User: The target is a NUDIX hydrolase from Rossellomorea.

Target sequence: MKRYNLIVIFNEAMDRVLLCRRRKDPYQGLSNFIGGKIEEGESGQAAAYREMEEESGLTGEDVSLFHLMDLTYHLSGFDLEVYAGRCMRDVDVHGEENELYWSPLDVDFTDQTHYAGEGSLGHILAHAALYKSLFFQETMEVK

Starting minibinder: MSEKTKKRIEQIKEFARKTYPNALAIFFRPEKDEKGEPSALITIVIMYNPKGELVTMEFRARLQ

Advisor: Every structure and outcome here is a computed prediction, untested by experiment.

User: What comes of changing the binder's arginine 8 to valine and phenylalanine 15 to tryptophan?

Advisor: A large predicted loss against the starting design, which remains the reference. In the binder's first helix, Arg8 hydrogen-bonds to the backbone of target Leu130, while Phe15 rests against target Ala126 and Leu130. Valine cannot make that side-chain bond and tryptophan may crowd the site, but the mutant cannot be placed reliably, so neither explanation is established.

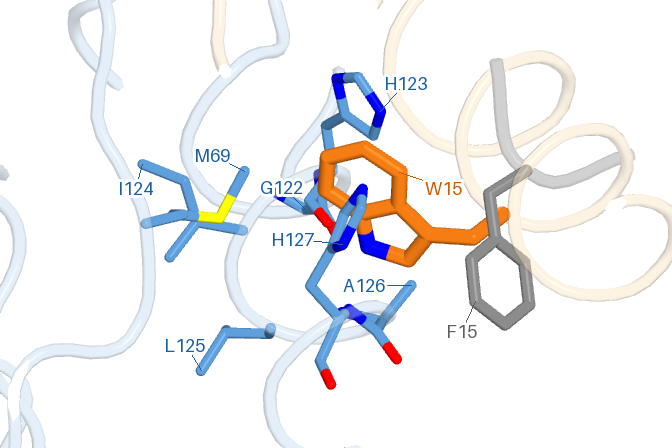
Phenylalanine 15 to tryptophan, overlaid on the reference pose near target His123 and Ala126, with the old side chain gray, the new orange and target residues blue. The close-ups each come from a single predicted structure, whose polar contacts are dashed; the discussion ignores those that don't recur across predictions.

User: What about proline 50 to isoleucine?

Advisor: It comes out ahead in the prediction and becomes the reference. This binder loop position still touches target Gln112 and adds a backbone hydrogen bond to it, plausibly because isoleucine has the backbone NH that proline lacks. Binder Asn49 also gains a hydrogen bond to target Glu118.

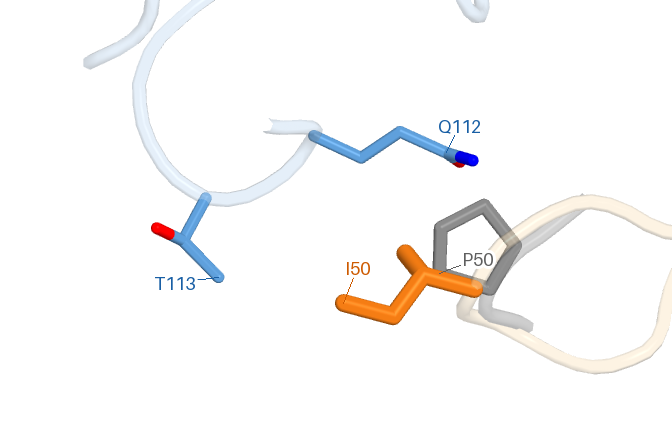
Proline 50 to isoleucine, beside target Gln112 and Thr113.

User: And glutamate 58 to tryptophan?

Advisor: Predicted binding is essentially unchanged, so the reference keeps Glu58. In the binder's third strand, tryptophan preserves the backbone pairing with target Thr72 and still lies against target His74, though the hydrogen bond to that histidine goes. Ring packing may compensate.

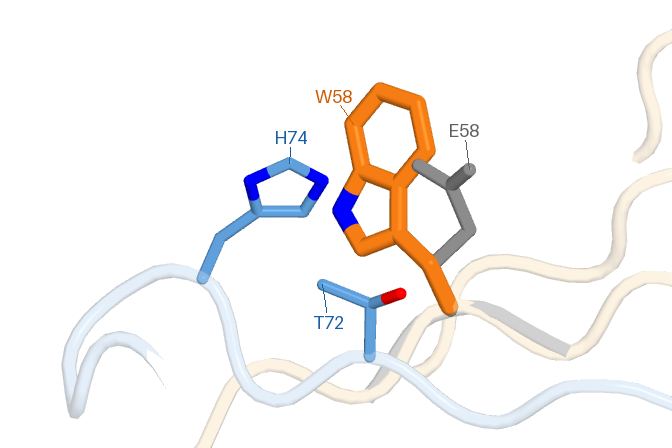
Glutamate 58 to tryptophan, with target Thr72 and His74.

User: How does alanine 61 to glutamate fare?

Advisor: It comes out level in the prediction and is not kept. Binder Ala61, on the third strand, touches target Met69 and His127. Glutamate retains both and hydrogen-bonds to target His123 and His127. The cost of taking a charged group out of water may cancel the benefit.

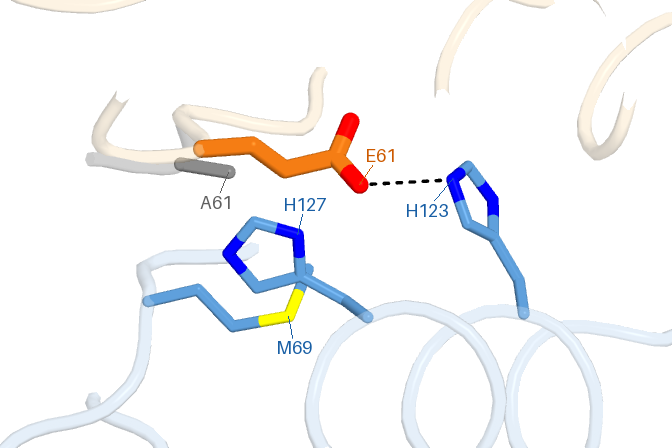
Alanine 61 to glutamate, among target Met69, His123 and His127.

User: Suppose a mutant combines phenylalanine 15 to glutamine with asparagine 49 to histidine.

Advisor: That is predicted to impair binding greatly. In the reference, Phe15 lies against target Gly122, His123 and Ala126, and Asn49, on the binder's second strand, hydrogen-bonds to target Glu118. Neither replacement holds a consistent contact, and the binder sits differently. Their separate effects are unknown.

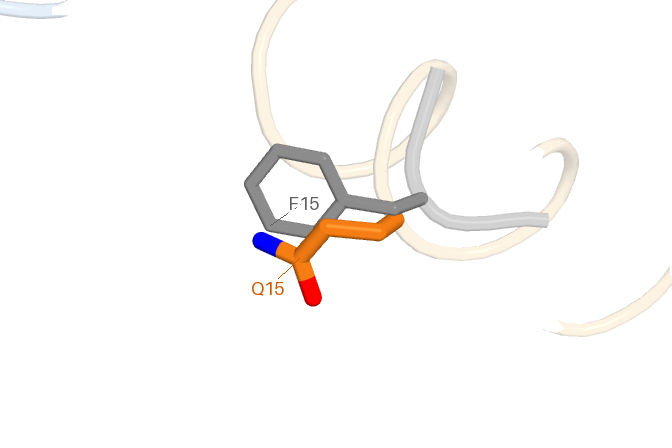
Phenylalanine 15 to glutamine, with the reference binder overlaid on the new pose and no target residue near enough to draw.

User: What about asparagine 49 to arginine with glutamate 58 to asparagine?

Advisor: The mutant falls far behind in the prediction and adopts another pose. Binder position 49 loses its hold on target Glu118, and the backbone at binder position 58 pairs with target Asp70 instead of Thr72. This suggests the strands have slipped out of their original alignment.

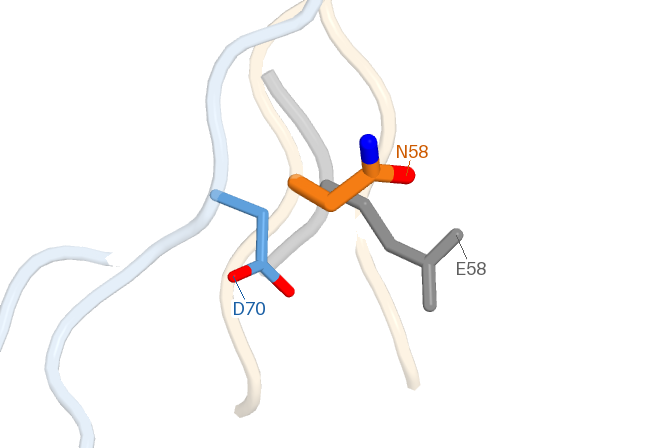
Glutamate 58 to asparagine near target Asp70, with the reference binder overlaid on the new pose.

User: And phenylalanine 15 to tryptophan with glutamate 58 to serine?

Advisor: The predicted loss is large. Binder Trp15 still meets target His123 and Ala126, though no longer Gly122, and binder Ser58 keeps glutamate's interactions with target Thr72 and His74. These small contact changes do not explain the result.

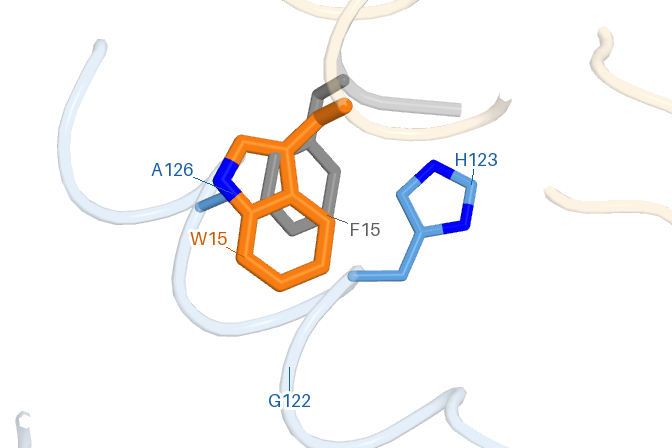
Phenylalanine 15 to tryptophan, beside target Gly122, His123 and Ala126.

User: What happens with methionine 57 to isoleucine and leucine 63 to methionine?

Advisor: The prediction hardly moves, and the reference stands. Binder Ile57, on the third strand, keeps target Tyr73 but loses Leu71, while binder loop position 63 only grazes target Tyr131 either way. Binder Tyr20 trades target His123 for hydrogen bonds to the target backbone at Glu118 and Ser120, and binder Arg60 loses its salt bridge to target Asp70. These changes may offset one another.

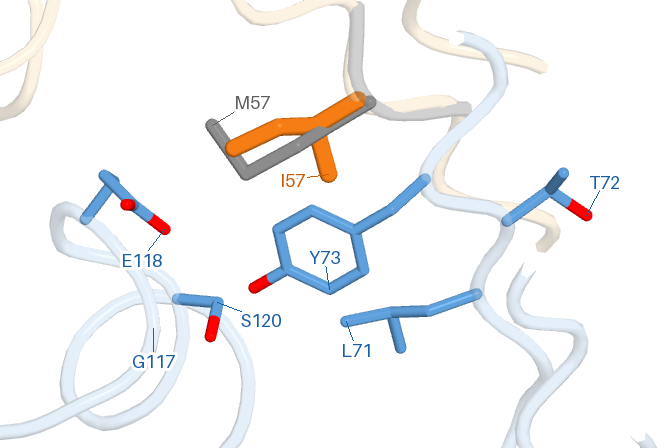
Methionine 57 to isoleucine, near target Leu71, Tyr73 and Glu118.

User: How about methionine 57 to tryptophan with glutamate 58 to lysine?

Advisor: This brings a large predicted loss, with no dependable placement of the binder. In the reference, Met57 nestles against target Leu71 and Tyr73, and Glu58 bonds to target Thr72 and His74. A bulky ring, a reversed charge or both could disturb this pairing of strands.

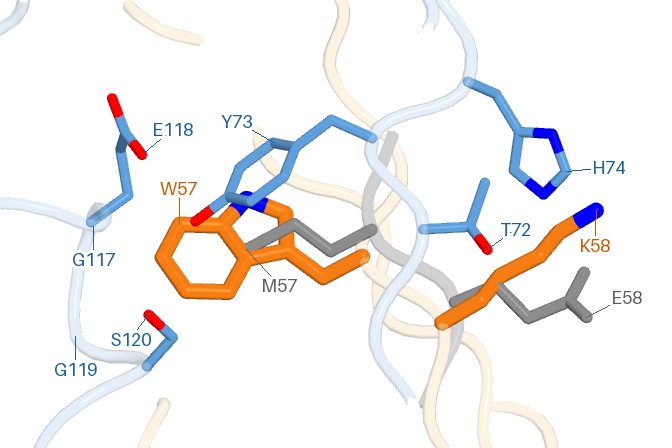
Methionine 57 to tryptophan and glutamate 58 to lysine, overlaid on the reference pose near target Thr72, Tyr73 and His74.

User: What does valine 55 to leucine do?

Advisor: It is predicted to impair binding. Valine on the binder's third strand contacts target Tyr73, whereas leucine meets target Glu118 instead, and the salt bridge from binder Arg60 to target Asp70 disappears. Valine branches close to the backbone, which generally suits strands and may fit better here.

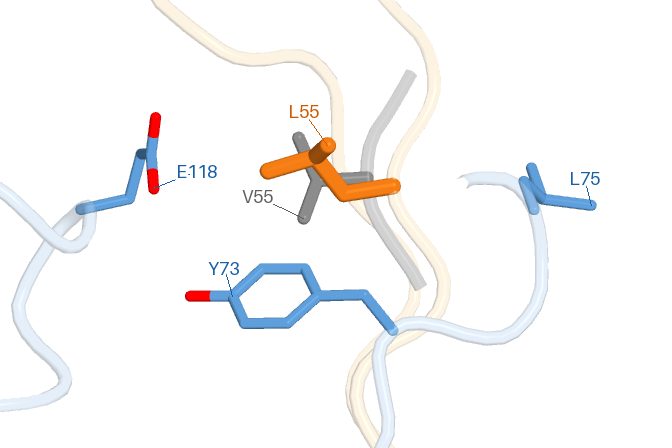
Valine 55 to leucine, with target Tyr73, Leu75 and Glu118.

User: And tyrosine 20 to phenylalanine with asparagine 49 to aspartate?

Advisor: The pair comes out far behind in the prediction, leaving the pose uncertain. Phenylalanine lacks the hydroxyl that lets binder loop residue Tyr20 hydrogen-bond to target His123. Aspartate puts a negative charge where binder Asn49 meets the likewise negative target Glu118. Either could be responsible.

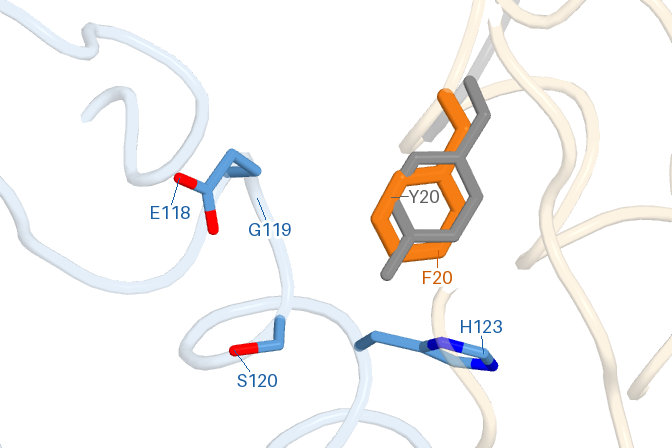
Tyrosine 20 to phenylalanine, overlaid on the reference pose near target Gly119 and His123.

User: What about glutamate 58 to glutamine alone?

Advisor: It gives a large predicted loss. The pose shifts, and the Gln58 backbone pairs with target Asp70 rather than Thr72. Despite some new contacts, binder Arg8, Ile12 and Thr19 lose their packing against target Leu130, His127 and Gly119, respectively. Lost charge alone cannot explain this, since uncharged tryptophan is tolerated here.

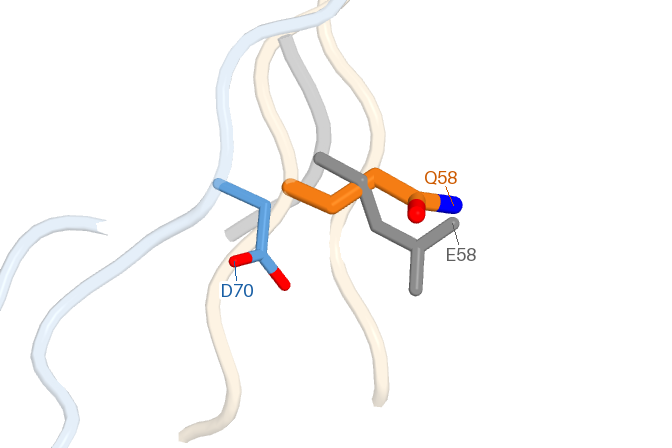
Glutamate 58 to glutamine near target Asp70, with the reference binder overlaid on the new pose.

User: How does phenylalanine 59 to isoleucine compare?

Advisor: It comes out behind in the prediction. From the binder's third strand, Phe59 spans target strand residues Met69 and Leu71 and target helix residues Ser120 and His123. Isoleucine reaches only Leu71 and His123, and binder Met57 and Ala61 also lose packing. The ring probably fills this space more completely.

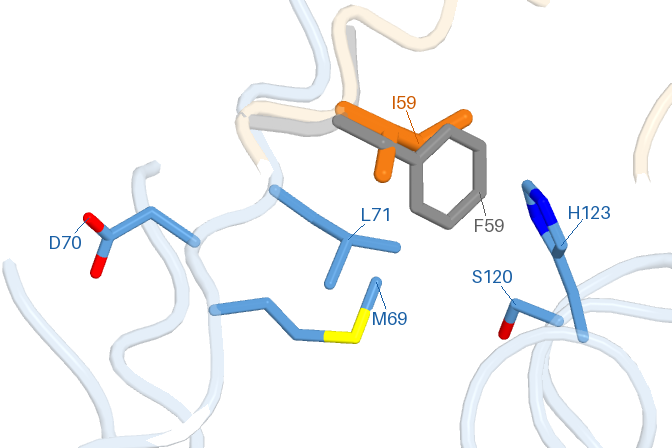
Phenylalanine 59 to isoleucine, among target Met69, Leu71, Ser120 and His123.

User: What follows from threonine 56 to isoleucine with arginine 62 to proline?

Advisor: A predicted gain, and both third-strand substitutions join Ile50 in the reference. Binder Ile56 keeps its backbone pairing and packing with target His74 and adds nonpolar contact with target Leu75. Binder Pro62 retains the backbone hydrogen bond to target Tyr131 but moves its packing from that residue to target Met69, which binder Ala61 releases. Either substitution could supply the gain.

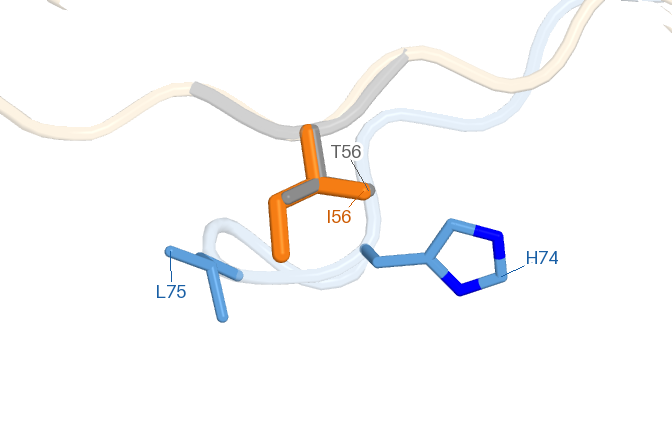
Threonine 56 to isoleucine, beside target His74 and Leu75.

User: And phenylalanine 15 to valine?

Advisor: It is predicted to improve binding and is carried into the reference. Valine keeps target Ala126 but gives up Leu130. Binder Arg8 gains a hydrogen bond to target Tyr131, and binder Thr19 moves from target Gly119 to His123. A smaller side chain may let the helix settle better, even though binder Ile12 loses target Leu130 and binder Asn49 loses its hydrogen bond to target Glu118.

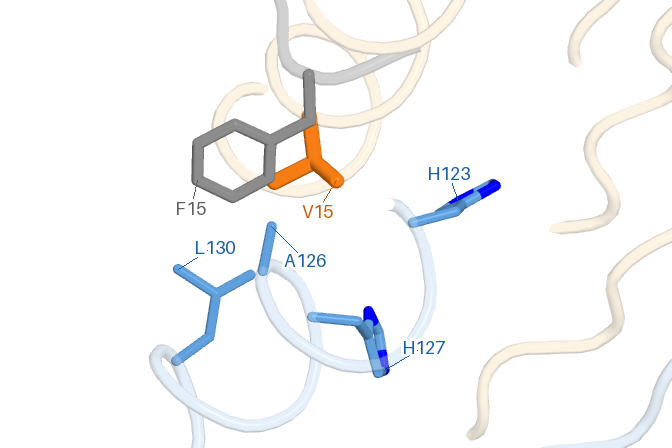
Phenylalanine 15 to valine, near target His123, Ala126 and Leu130.

User: What about threonine 19 to glutamine with proline 62 to leucine?

Advisor: Together they give a predicted loss, so neither is kept. Gln19, in the binder's first helix, still touches target His123, adding a hydrogen bond to its backbone and contact with target Gly122. Binder Leu62 keeps the backbone bond to target Tyr131 but leaves target Met69 for His67. Losing that packing or proline's rigidity might outweigh the new bond, though the effects cannot be separated.

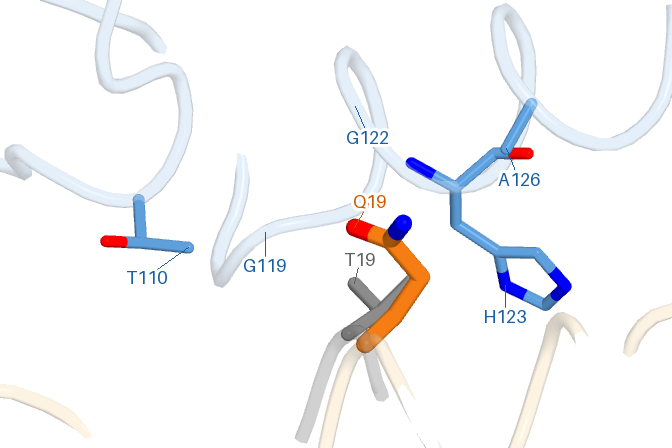
Threonine 19 to glutamine, near target Gly119, Gly122 and His123.

User: Which design is best overall?

Advisor: The one carrying phenylalanine 15 to valine, proline 50 to isoleucine, threonine 56 to isoleucine and arginine 62 to proline. It comes out far ahead of the start in the prediction, with a confidently modelled interface.

Final sequence: MSEKTKKRIEQIKEVARKTYPNALAIFFRPEKDEKGEPSALITIVIMYNIKGELVIMEFRAPLQ

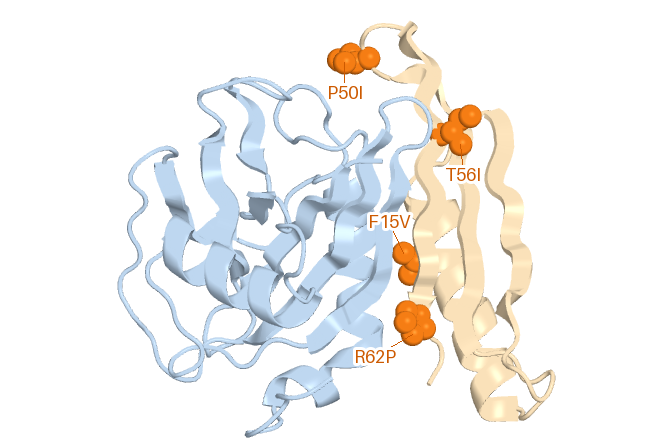
The whole final complex, with the target pale blue, the binder pale orange and side chains that differ from the start as orange spheres.

User: What does this target want from a binder?

Advisor: The predictions favor a binder strand whose positions 56, 58 and 60 pair with the target backbone at His74, Thr72 and Asp70. Along that binder strand, they favor compact Val55 and aromatic Phe59, plus Ile56 and Pro62 taken together. Binder Glu58 hydrogen-bonds to target His74, although tryptophan does about as well.

Against the target helix from His123 to Tyr131, the favored binder presents Arg8 and Tyr20 for hydrogen bonding and a small nonpolar residue at 15. Beside target Gln112, isoleucine is preferred to proline at binder position 50.

In the binder, the predictions argue against leucine at 55, glutamine at 58 and isoleucine at 59. Tryptophan at 15 or 57 and replacements of Asn49 warrant caution, but appear only in double mutants. Extra hydrogen bonds do not guarantee a predicted gain, and every mutant that displaces the binder falls far behind, so the predictions favor refining the packing while preserving the strand alignment.